The target was the bacterial TrfB transcriptional repressor protein domain-containing protein.

Target sequence: MKKRLTERQFQEAIKGLDVGAQTLEIARGVLIDGKPQKEFATALGLSRGAISQAVNRVWAAHDERNLPAGYVRVSAILPEHRAFIVKKWAEDATKKRQHKK

Starting nanobody, numbered sequentially along the chain: DVQLQESGGGLVQAGGSLRLSCAASGSTSSIYAMGWWRQAPGKEREFVARIMKNGPTYLADSVKGRFTISIDSAENTLALQMNRLKPEDTAVYYCFAYSDRLYWGQGTQVTVSS

In silico complex, binder last:
Amino acid sequence: MKKRLTERQFQEAIKGLDVGAQTLEIARGVLIDGKPQKEFATALGLSRGAISQAVNRVWAAHDERNLPAGYVRVSAILPEHRAFIVKKWAEDATKKRQHKK
Amino acid sequence: DVQLQESGGGLVQAGGSLRLSCAASGSTSSIYAMGWWRQAPGKEREFVARIMKNGPTYLADSVKGRFTISIDSAENTLALQMNRLKPEDTAVYYCFAYSDRLYWGQGTQVTVSS
Repeated sequence: MKKRLTERQFQEAIKGLDVGAQTLEIARGVLIDGKPQKEFATALGLSRGAISQAVNRVWAAHDERNLPAGYVRVSAILPEHRAFIVKKWAEDATKKRQHKK
Repeated sequence: DVQLQESGGGLVQAGGSLRLSCAASGSTSSIYAMGWWRQAPGKEREFVARIMKNGPTYLADSVKGRFTISIDSAENTLALQMNRLKPEDTAVYYCFAYSDRLYWGQGTQVTVSS
């Protein structure tokens, strides 16, 4: 799944976020500018894991601020077959939200 | 498209200095970053240094304090000043430019004799 942000969304996500300038540069390049993480890692001399972590710090902050009304984020340890069902429910909820007018 | 031409490689004694240059031509206004990687015989490619168009520089720990990276924005020419060279700096040095994609130069040989 490609994670992208507008400039406005990016600025809201980083407001009050305690990260360094490198993390912000990486996250901007990937989330706003759409640069492929592999090439961005090469250009900066960093591992792909380091690029992904920087991106995820900013994305998580965005995601936390932007849950739809009536929705919550859950985290649980479950038996595998139950976890599969929960994932299907989450997918279905996402589809229904996308079709709502 | 970006074309890159390296120069300045050669043979130097340990403790000496070299200055590598990389001239960029073509669609240079969209370049986000430029820098250097190197590859010694029998070793994997190693990041050396990069400079972002807006100024921030980053150098690998192995070259910090000895190498300096800069860019002449008027000529779109990247430079790597290499001081206090060691035999382990012997490698082919590749210039890169990152814009819509990564562009690479052909490489220039640096050989540091002990």

Nothing here was measured experimentally; all structures and binding effects were computational predictions.

Binding to the target under M52L, N54S and Y98L was predicted to be impaired relative to the starting nanobody, which remained the template, the best design so far. The binder's Met52 had rested against target Glu25 and Leu44, and its Tyr98 against target Lys35, Glu39, Phe40 and Ala43, while its Asn54 had no consistent partner. Losing the broad ring at 98 may have mattered, but the variant could not be placed reliably on the target.

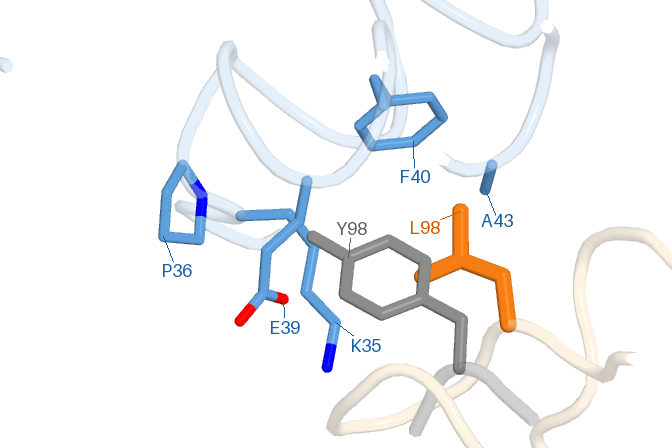
Y98L beside target Lys35, Glu39, Phe40 and Ala43, with the old side chain gray, the new one orange and target residues blue. Each close-up shows one of several predicted models, with close polar atoms joined by dashes; some don't hold up in repeat predictions, and the text doesn't count them.

With R101I included, the binder was expected to underperform the template. Its Arg101, in the CDR3 loop, had only grazed target Glu39. Isoleucine may have removed a loose attraction between opposite charges, although no dependable binding geometry emerged to support that idea.

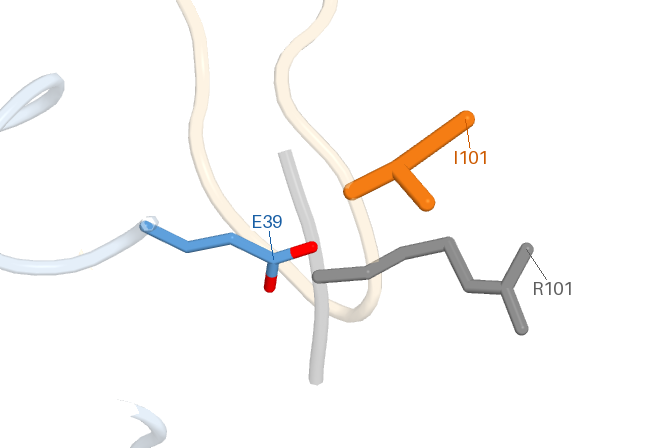
R101I near target Glu39.

The next design combined Y58F, F96Q and L102M: predicted binding deteriorated versus the template. In CDR3, Phe96 had leaned on target Ala43, and Leu102 on target Glu39 and Thr42; binder Tyr58 lacked a stable contact. Polar glutamine and flexible methionine might have fitted this helix less snugly, but their contacts remained uncertain.

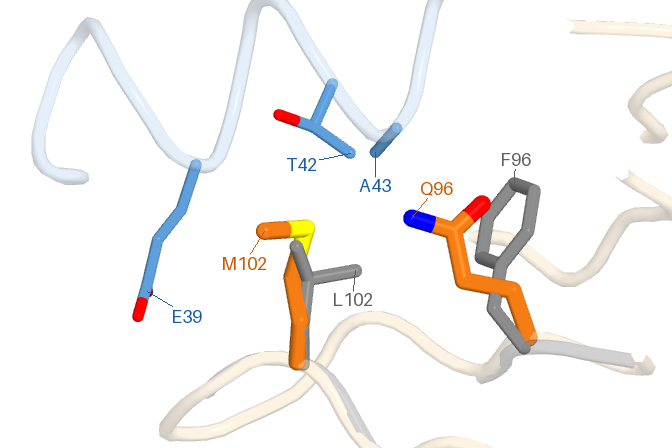
L102M and F96Q, overlaid on the template's pose, with target Glu39, Thr42 and Ala43.

For the P56F variant, binding was expected to be weaker than the template's. Pro56, in the binder's CDR2, had no persistent contact with the target, and the variant's placement was unclear, so contacts did not explain the loss.

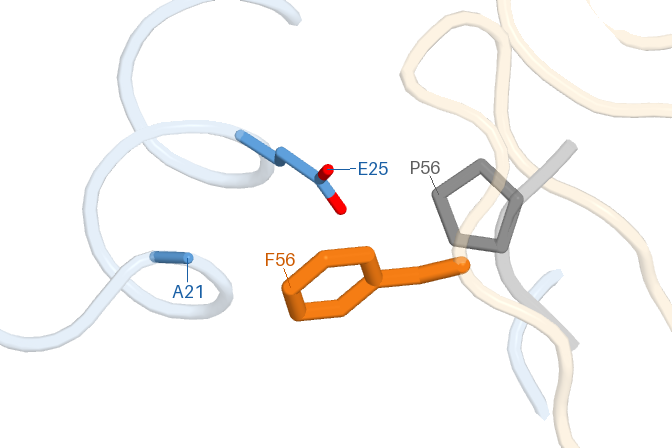
P56F with target Ala21 and Glu25.

Once Y32R, N54S and Y58K were made, the modelled interaction with the target was undermined. Of the three original binder residues, only Tyr32 in CDR1 had steady partners, target Lys35 and Phe40. Replacing its ring with a positive charge near a lysine was a plausible cost, though the new arrangement was unresolved.

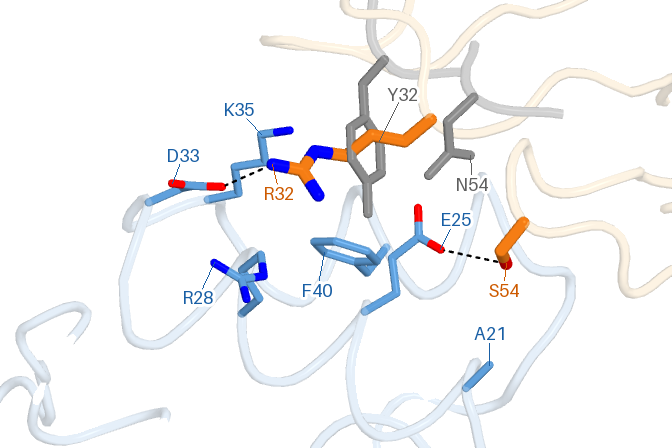
Y32R and N54S with target Glu25, Arg28, Asp33, Lys35 and Phe40.

In the variant carrying Y32R, M52L and Y98L, the binder's predicted hold on the target was weaker. These mutations altered a contact in each of the three binding loops and removed both rings that had met target Lys35 and Phe40. No trustworthy complex emerged, and the loss could not be assigned to one mutation.

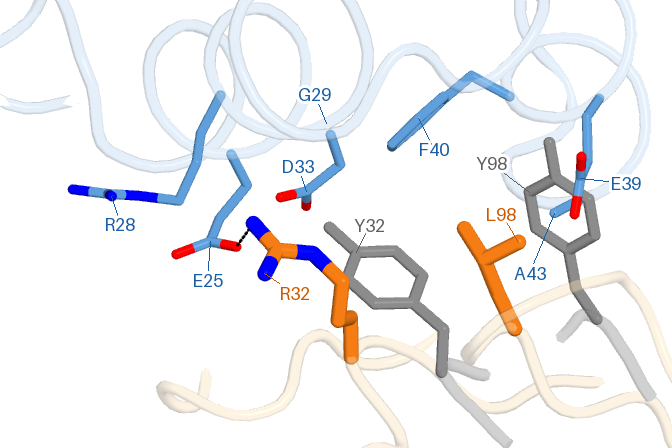
Y32R and Y98L with target Asp33, Glu39, Phe40 and Ala43.

Under F96Y, predicted binding to the target improved. The binder's new tyrosine kept the contact that phenylalanine had made with target Ala43 and added a hydrogen bond to that residue's backbone. Because the two side chains differ only by a hydroxyl, this bond was the likeliest reason for the gain. Binder Leu102 also reached target Ala43, while binder Met52 left target Glu25 and binder Ser99 lost its backbone hydrogen bond to target Lys35. This design became the template.

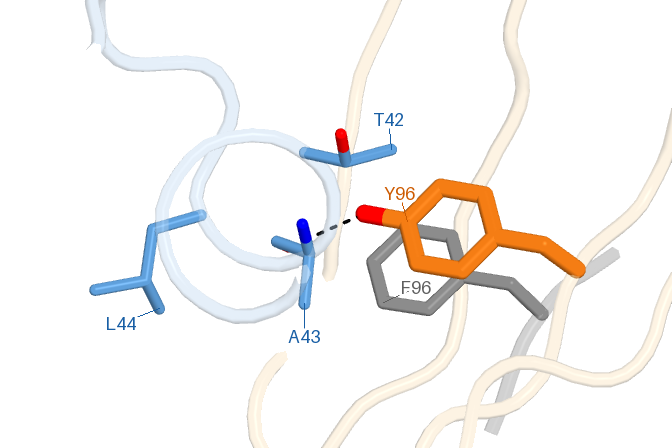
F96Y beside target Thr42, Ala43 and Leu44.

With R50K, S99T and L102I included, the binder was predicted to fall far short of the new template. Its Arg50 had lain against target Leu44, its Leu102 against target Glu39, Thr42 and Ala43, and its Ser99 had brushed target Lys35. Each mutation preserved general chemistry, suggesting that shape mattered, but the variant had no reliable pose to inspect.

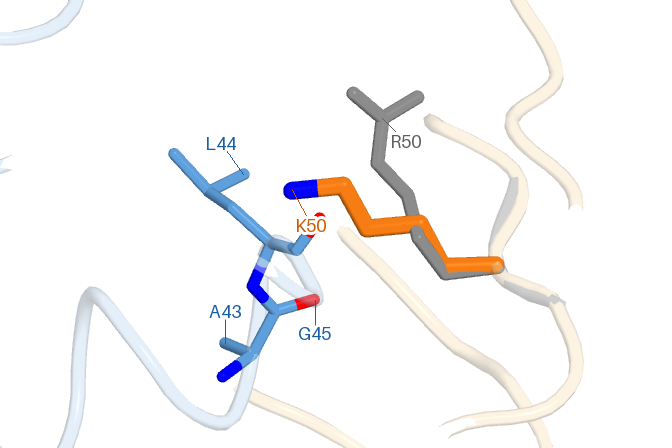
R50K, overlaid on the template's pose, with target Ala43, Leu44 and Gly45.

Y58R, Y96F and Y98L came together: computed binding deteriorated sharply versus the template. Binder Tyr58 had by now settled against target Leu46. The design replaced that ring, removed the hydroxyl at binder position 96 and gave up the broad aromatic surface at 98. Any of these could have contributed, and the new contacts could not be established.

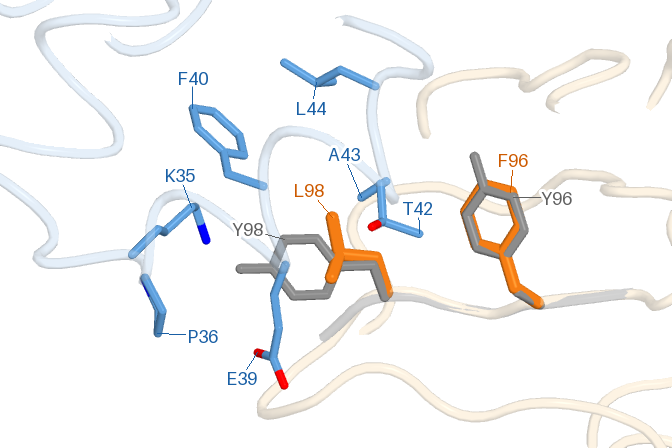
Y98L and Y96F, overlaid on the template's pose, with target Lys35, Glu39, Phe40 and Ala43.

For the M52F variant, the expectation was weaker binding than the template's. Binder Met52 had sat against target Leu44. A rigid ring may have been harder to accommodate there than a flexible chain, although the variant's position was too uncertain to show this.

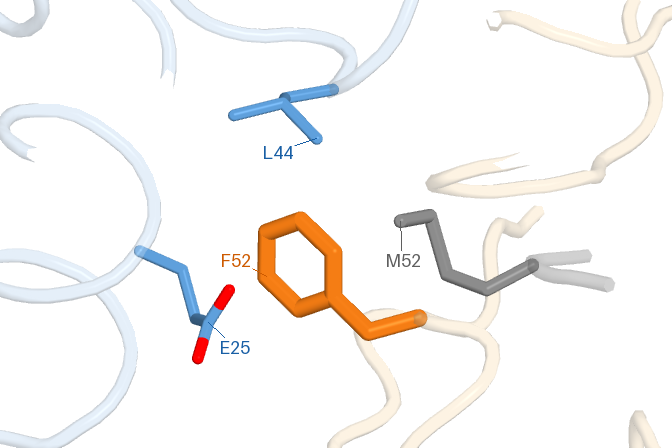
M52F with target Glu25 and Leu44.

Once Y98H was made, the predicted interaction was severely undermined, and no clear binding geometry remained. Binder Tyr98 had spanned target Lys35, Glu39, Phe40 and Ala43. Even charged residues such as lysine and glutamate offer nonpolar stems, and the smaller, more polar histidine probably covered this patch poorly.

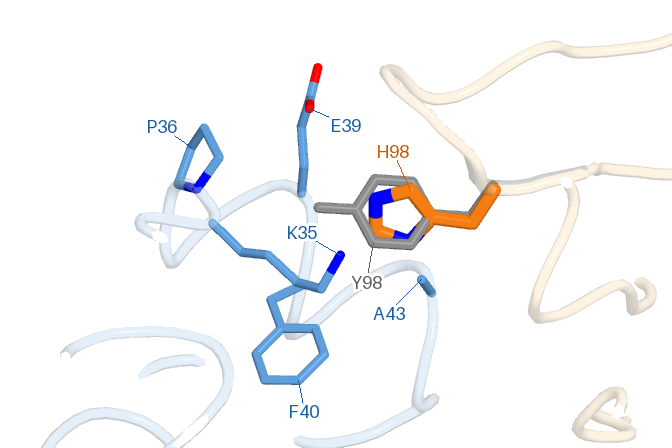
Y98H, overlaid on the template's pose, with target Lys35, Glu39, Phe40 and Ala43.

In the variant with P56F, Y58K and Y98F, the binder's modelled hold was stronger. Its Phe98 retained all four of the tyrosine's partners, suggesting that the ring mattered more than the hydroxyl. Its Lys58 only skimmed target Leu44, Gly45 and Leu46, where tyrosine had pressed on Leu46, and its Phe56, like the proline, had no regular partner. Binder Leu102 gained a backbone hydrogen bond to target Glu39. No single mutation could be credited, and all three entered the template, including P56F, which had been unfavorable alone.

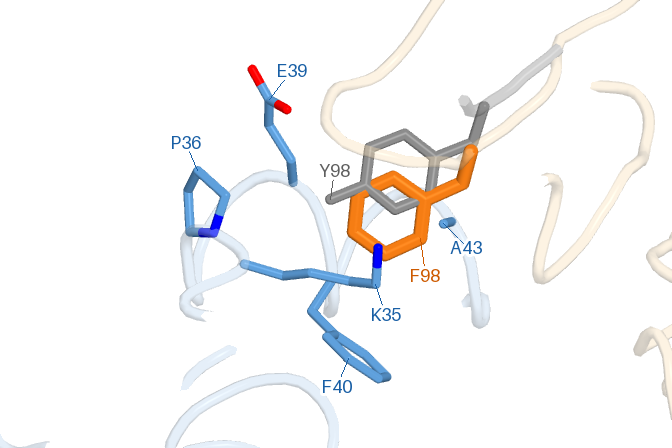
Y98F with target Lys35, Pro36, Glu39, Phe40 and Ala43.

Binding under M52F, N54S and D100E was predicted to be greatly impaired. Binder Met52 had contacted target Leu44, whereas binder Asn54 had only brushed target Glu25, and binder Asp100 target Lys35 and Pro36. The earlier result made M52F a suspect, but without a credible pose the other mutations could not be excluded.

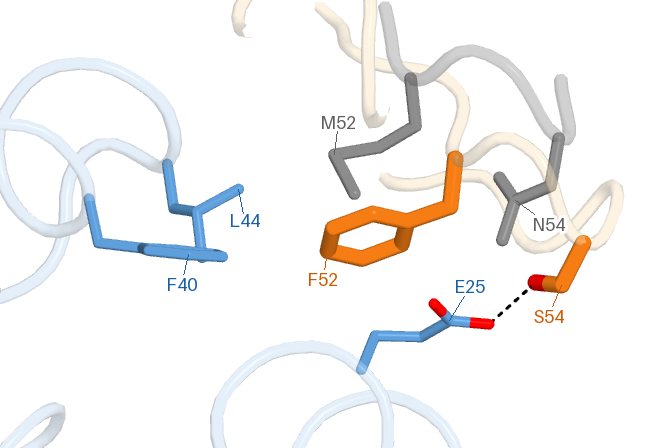
M52F and N54S with target Glu25, Phe40 and Leu44.

With A33I, R50G and N54S included, the binder was predicted to outbind the template by a wide margin. In CDR1, Ala33 had scarcely reached target Leu44, but the larger isoleucine nestled against the nonpolar patch of target Phe40, Ala43 and Leu44. In CDR2, Gly50 gave up arginine's contact with that leucine, and Ser54 turned a faint touch on target Glu25 into a hydrogen bond. Binder Tyr32 also gained contacts with target Gly29 and Asp33, and binder Phe47 with target Leu44, although binder Leu102 lost its backbone bond to target Glu39.

Removing the long arginine may have made room for isoleucine, but neither mutation was tested alone. All three were carried into the template, including N54S, previously seen only in losing combinations.

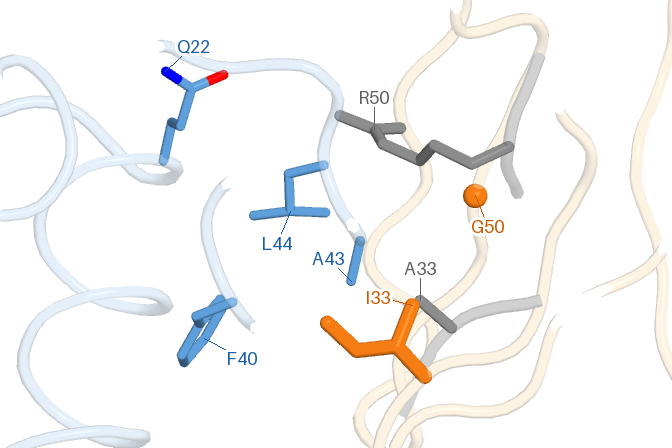
A33I and R50G with target Gln22, Phe40, Ala43 and Leu44.

Next came S30E, D100Y and L102N: modelled binding deteriorated versus the template. Binder positions 30 and 100, previously just touching target Lys35, now engaged it through a backbone hydrogen bond and through packing, respectively. Binder Asn102 bonded to the backbone of target Glu39, replacing leucine's packing on target Glu39 and Thr42. Polar groups must shed water to form such bonds, so the additions may not have repaid the lost nonpolar contact.

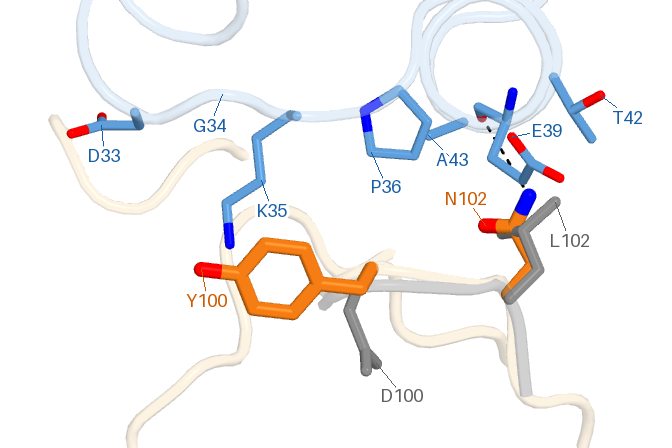
L102N and D100Y with target Lys35, Pro36, Glu39 and Thr42.

For the Y32H, S54Y and L102Y variant, binding was expected to be far weaker than the template's. Binder His32 still met target Asp33, Lys35 and Phe40, but lacked tyrosine's hydrogen bond to Asp33 and its contact with target Gly29. Binder Tyr54 traded serine's bond to target Glu25 for one to Asp33, and lay against target Glu25 and Arg28. Binder Tyr102 bonded to the backbone of target Glu39 and Ala43. Meanwhile, binder Phe98 and Trp104 lost target Pro36 and Thr42, respectively. The bulky additions may have disturbed the surrounding fit despite their new bonds.

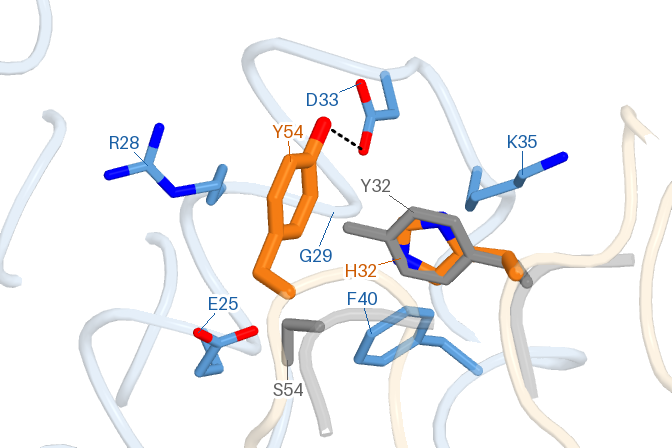
Y32H and S54Y with target Glu25, Arg28, Gly29, Asp33 and Lys35.

Once Y32R, F56S and Y96F were made, the computed interaction was badly undermined. Binder Arg32 formed a salt bridge with target Glu25, but sat near the like-charged target Arg28 and kept only Lys35 among tyrosine's partners. Binder Phe56, which in this template covered target Ala21, Gln22 and Glu25, became a serine that hardly reached Ala21. The hydrogen bonds from binder positions 96 and 54 disappeared too. Together, these costs probably outweighed the salt bridge.

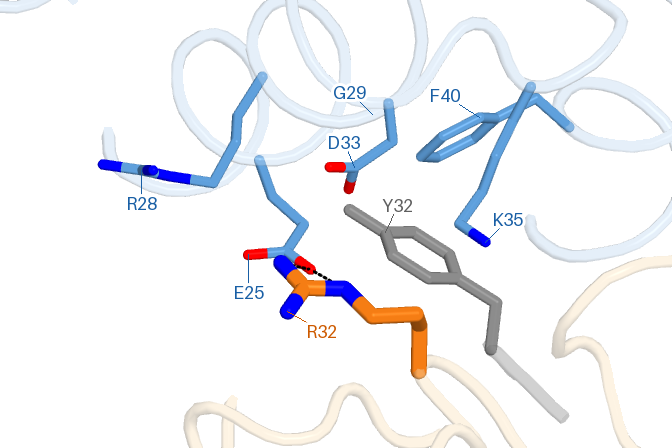
Y32R with target Glu25, Arg28, Asp33, Lys35 and Phe40.

In the variant with S30G, Y32S and K53S, the binder's predicted hold was weaker. Its Ser32 offered a hydrogen bond to target Lys35 in place of tyrosine's broad packing and bond to target Asp33, while its Gly30 and Ser53 made only glancing contacts. Among other shifts, binder Phe56 lost target Glu25 and binder Lys58 lost its packing on target Leu44. The missing ring was a plausible cause, though not an isolated one.

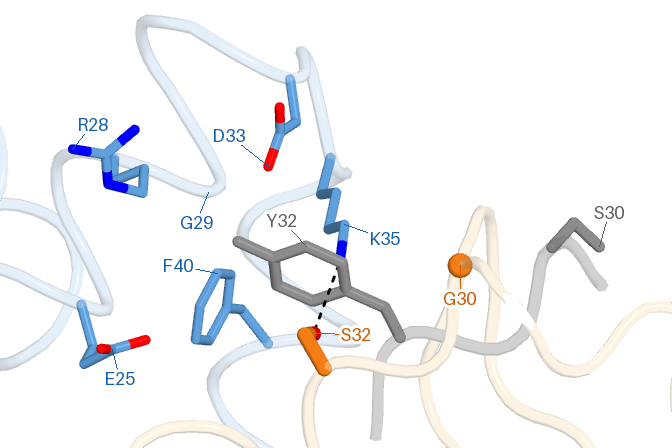
Y32S and S30G with target Gly29, Asp33, Lys35 and Phe40.

The best design overall carried A33I, R50G, N54S, P56F, Y58K, F96Y and Y98F, and was predicted to bind far better than the starting nanobody, with a confidently modelled interface.

Final sequence: DVQLQESGGGLVQAGGSLRLSCAASGSTSSIYIMGWWRQAPGKEREFVAGIMKSGFTKLADSVKGRFTISIDSAENTLALQMNRLKPEDTAVYYCYAFSDRLYWGQGTQVTVSS

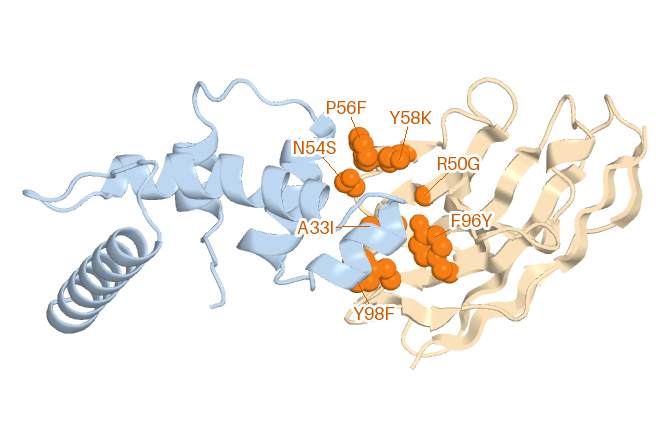
The whole final complex, with the target pale blue, the binder pale orange and side chains that differ from the start as orange spheres.

The predictions favored a binder that covered the target helix from Glu39 to Leu44 with nonpolar surface and hydrogen-bonded to its backbone. On the binder, this meant tyrosine at 96 for the bond to target Ala43, a six-membered aromatic ring at 98, leucine at 102, and isoleucine at 33 accompanied by glycine at 50. Framework residues Trp37, Phe47 and Trp104, never varied, supported this patch, and binder Lys58 bonded to the backbone of target Leu44. Toward the neighboring target helix and loop, the favored binder had Tyr32 for packing and a bond to target Asp33, Ser99 bonding through its backbone to target Lys35, and flexible Met52, small polar Ser54 and aromatic Phe56 around target Glu25.

Among single mutations, the predictions disfavored Y98H, M52F and R101I, as well as P56F in the starting background. Replacing binder Tyr32 or Leu102, or placing leucine at 98, always accompanied weaker predicted binding, though only combinations tested these changes. Designs that gained polar contacts while giving up established packing often fared worse, whereas the clearest isolated gain came from adding a hydrogen bond while keeping the ring already in place.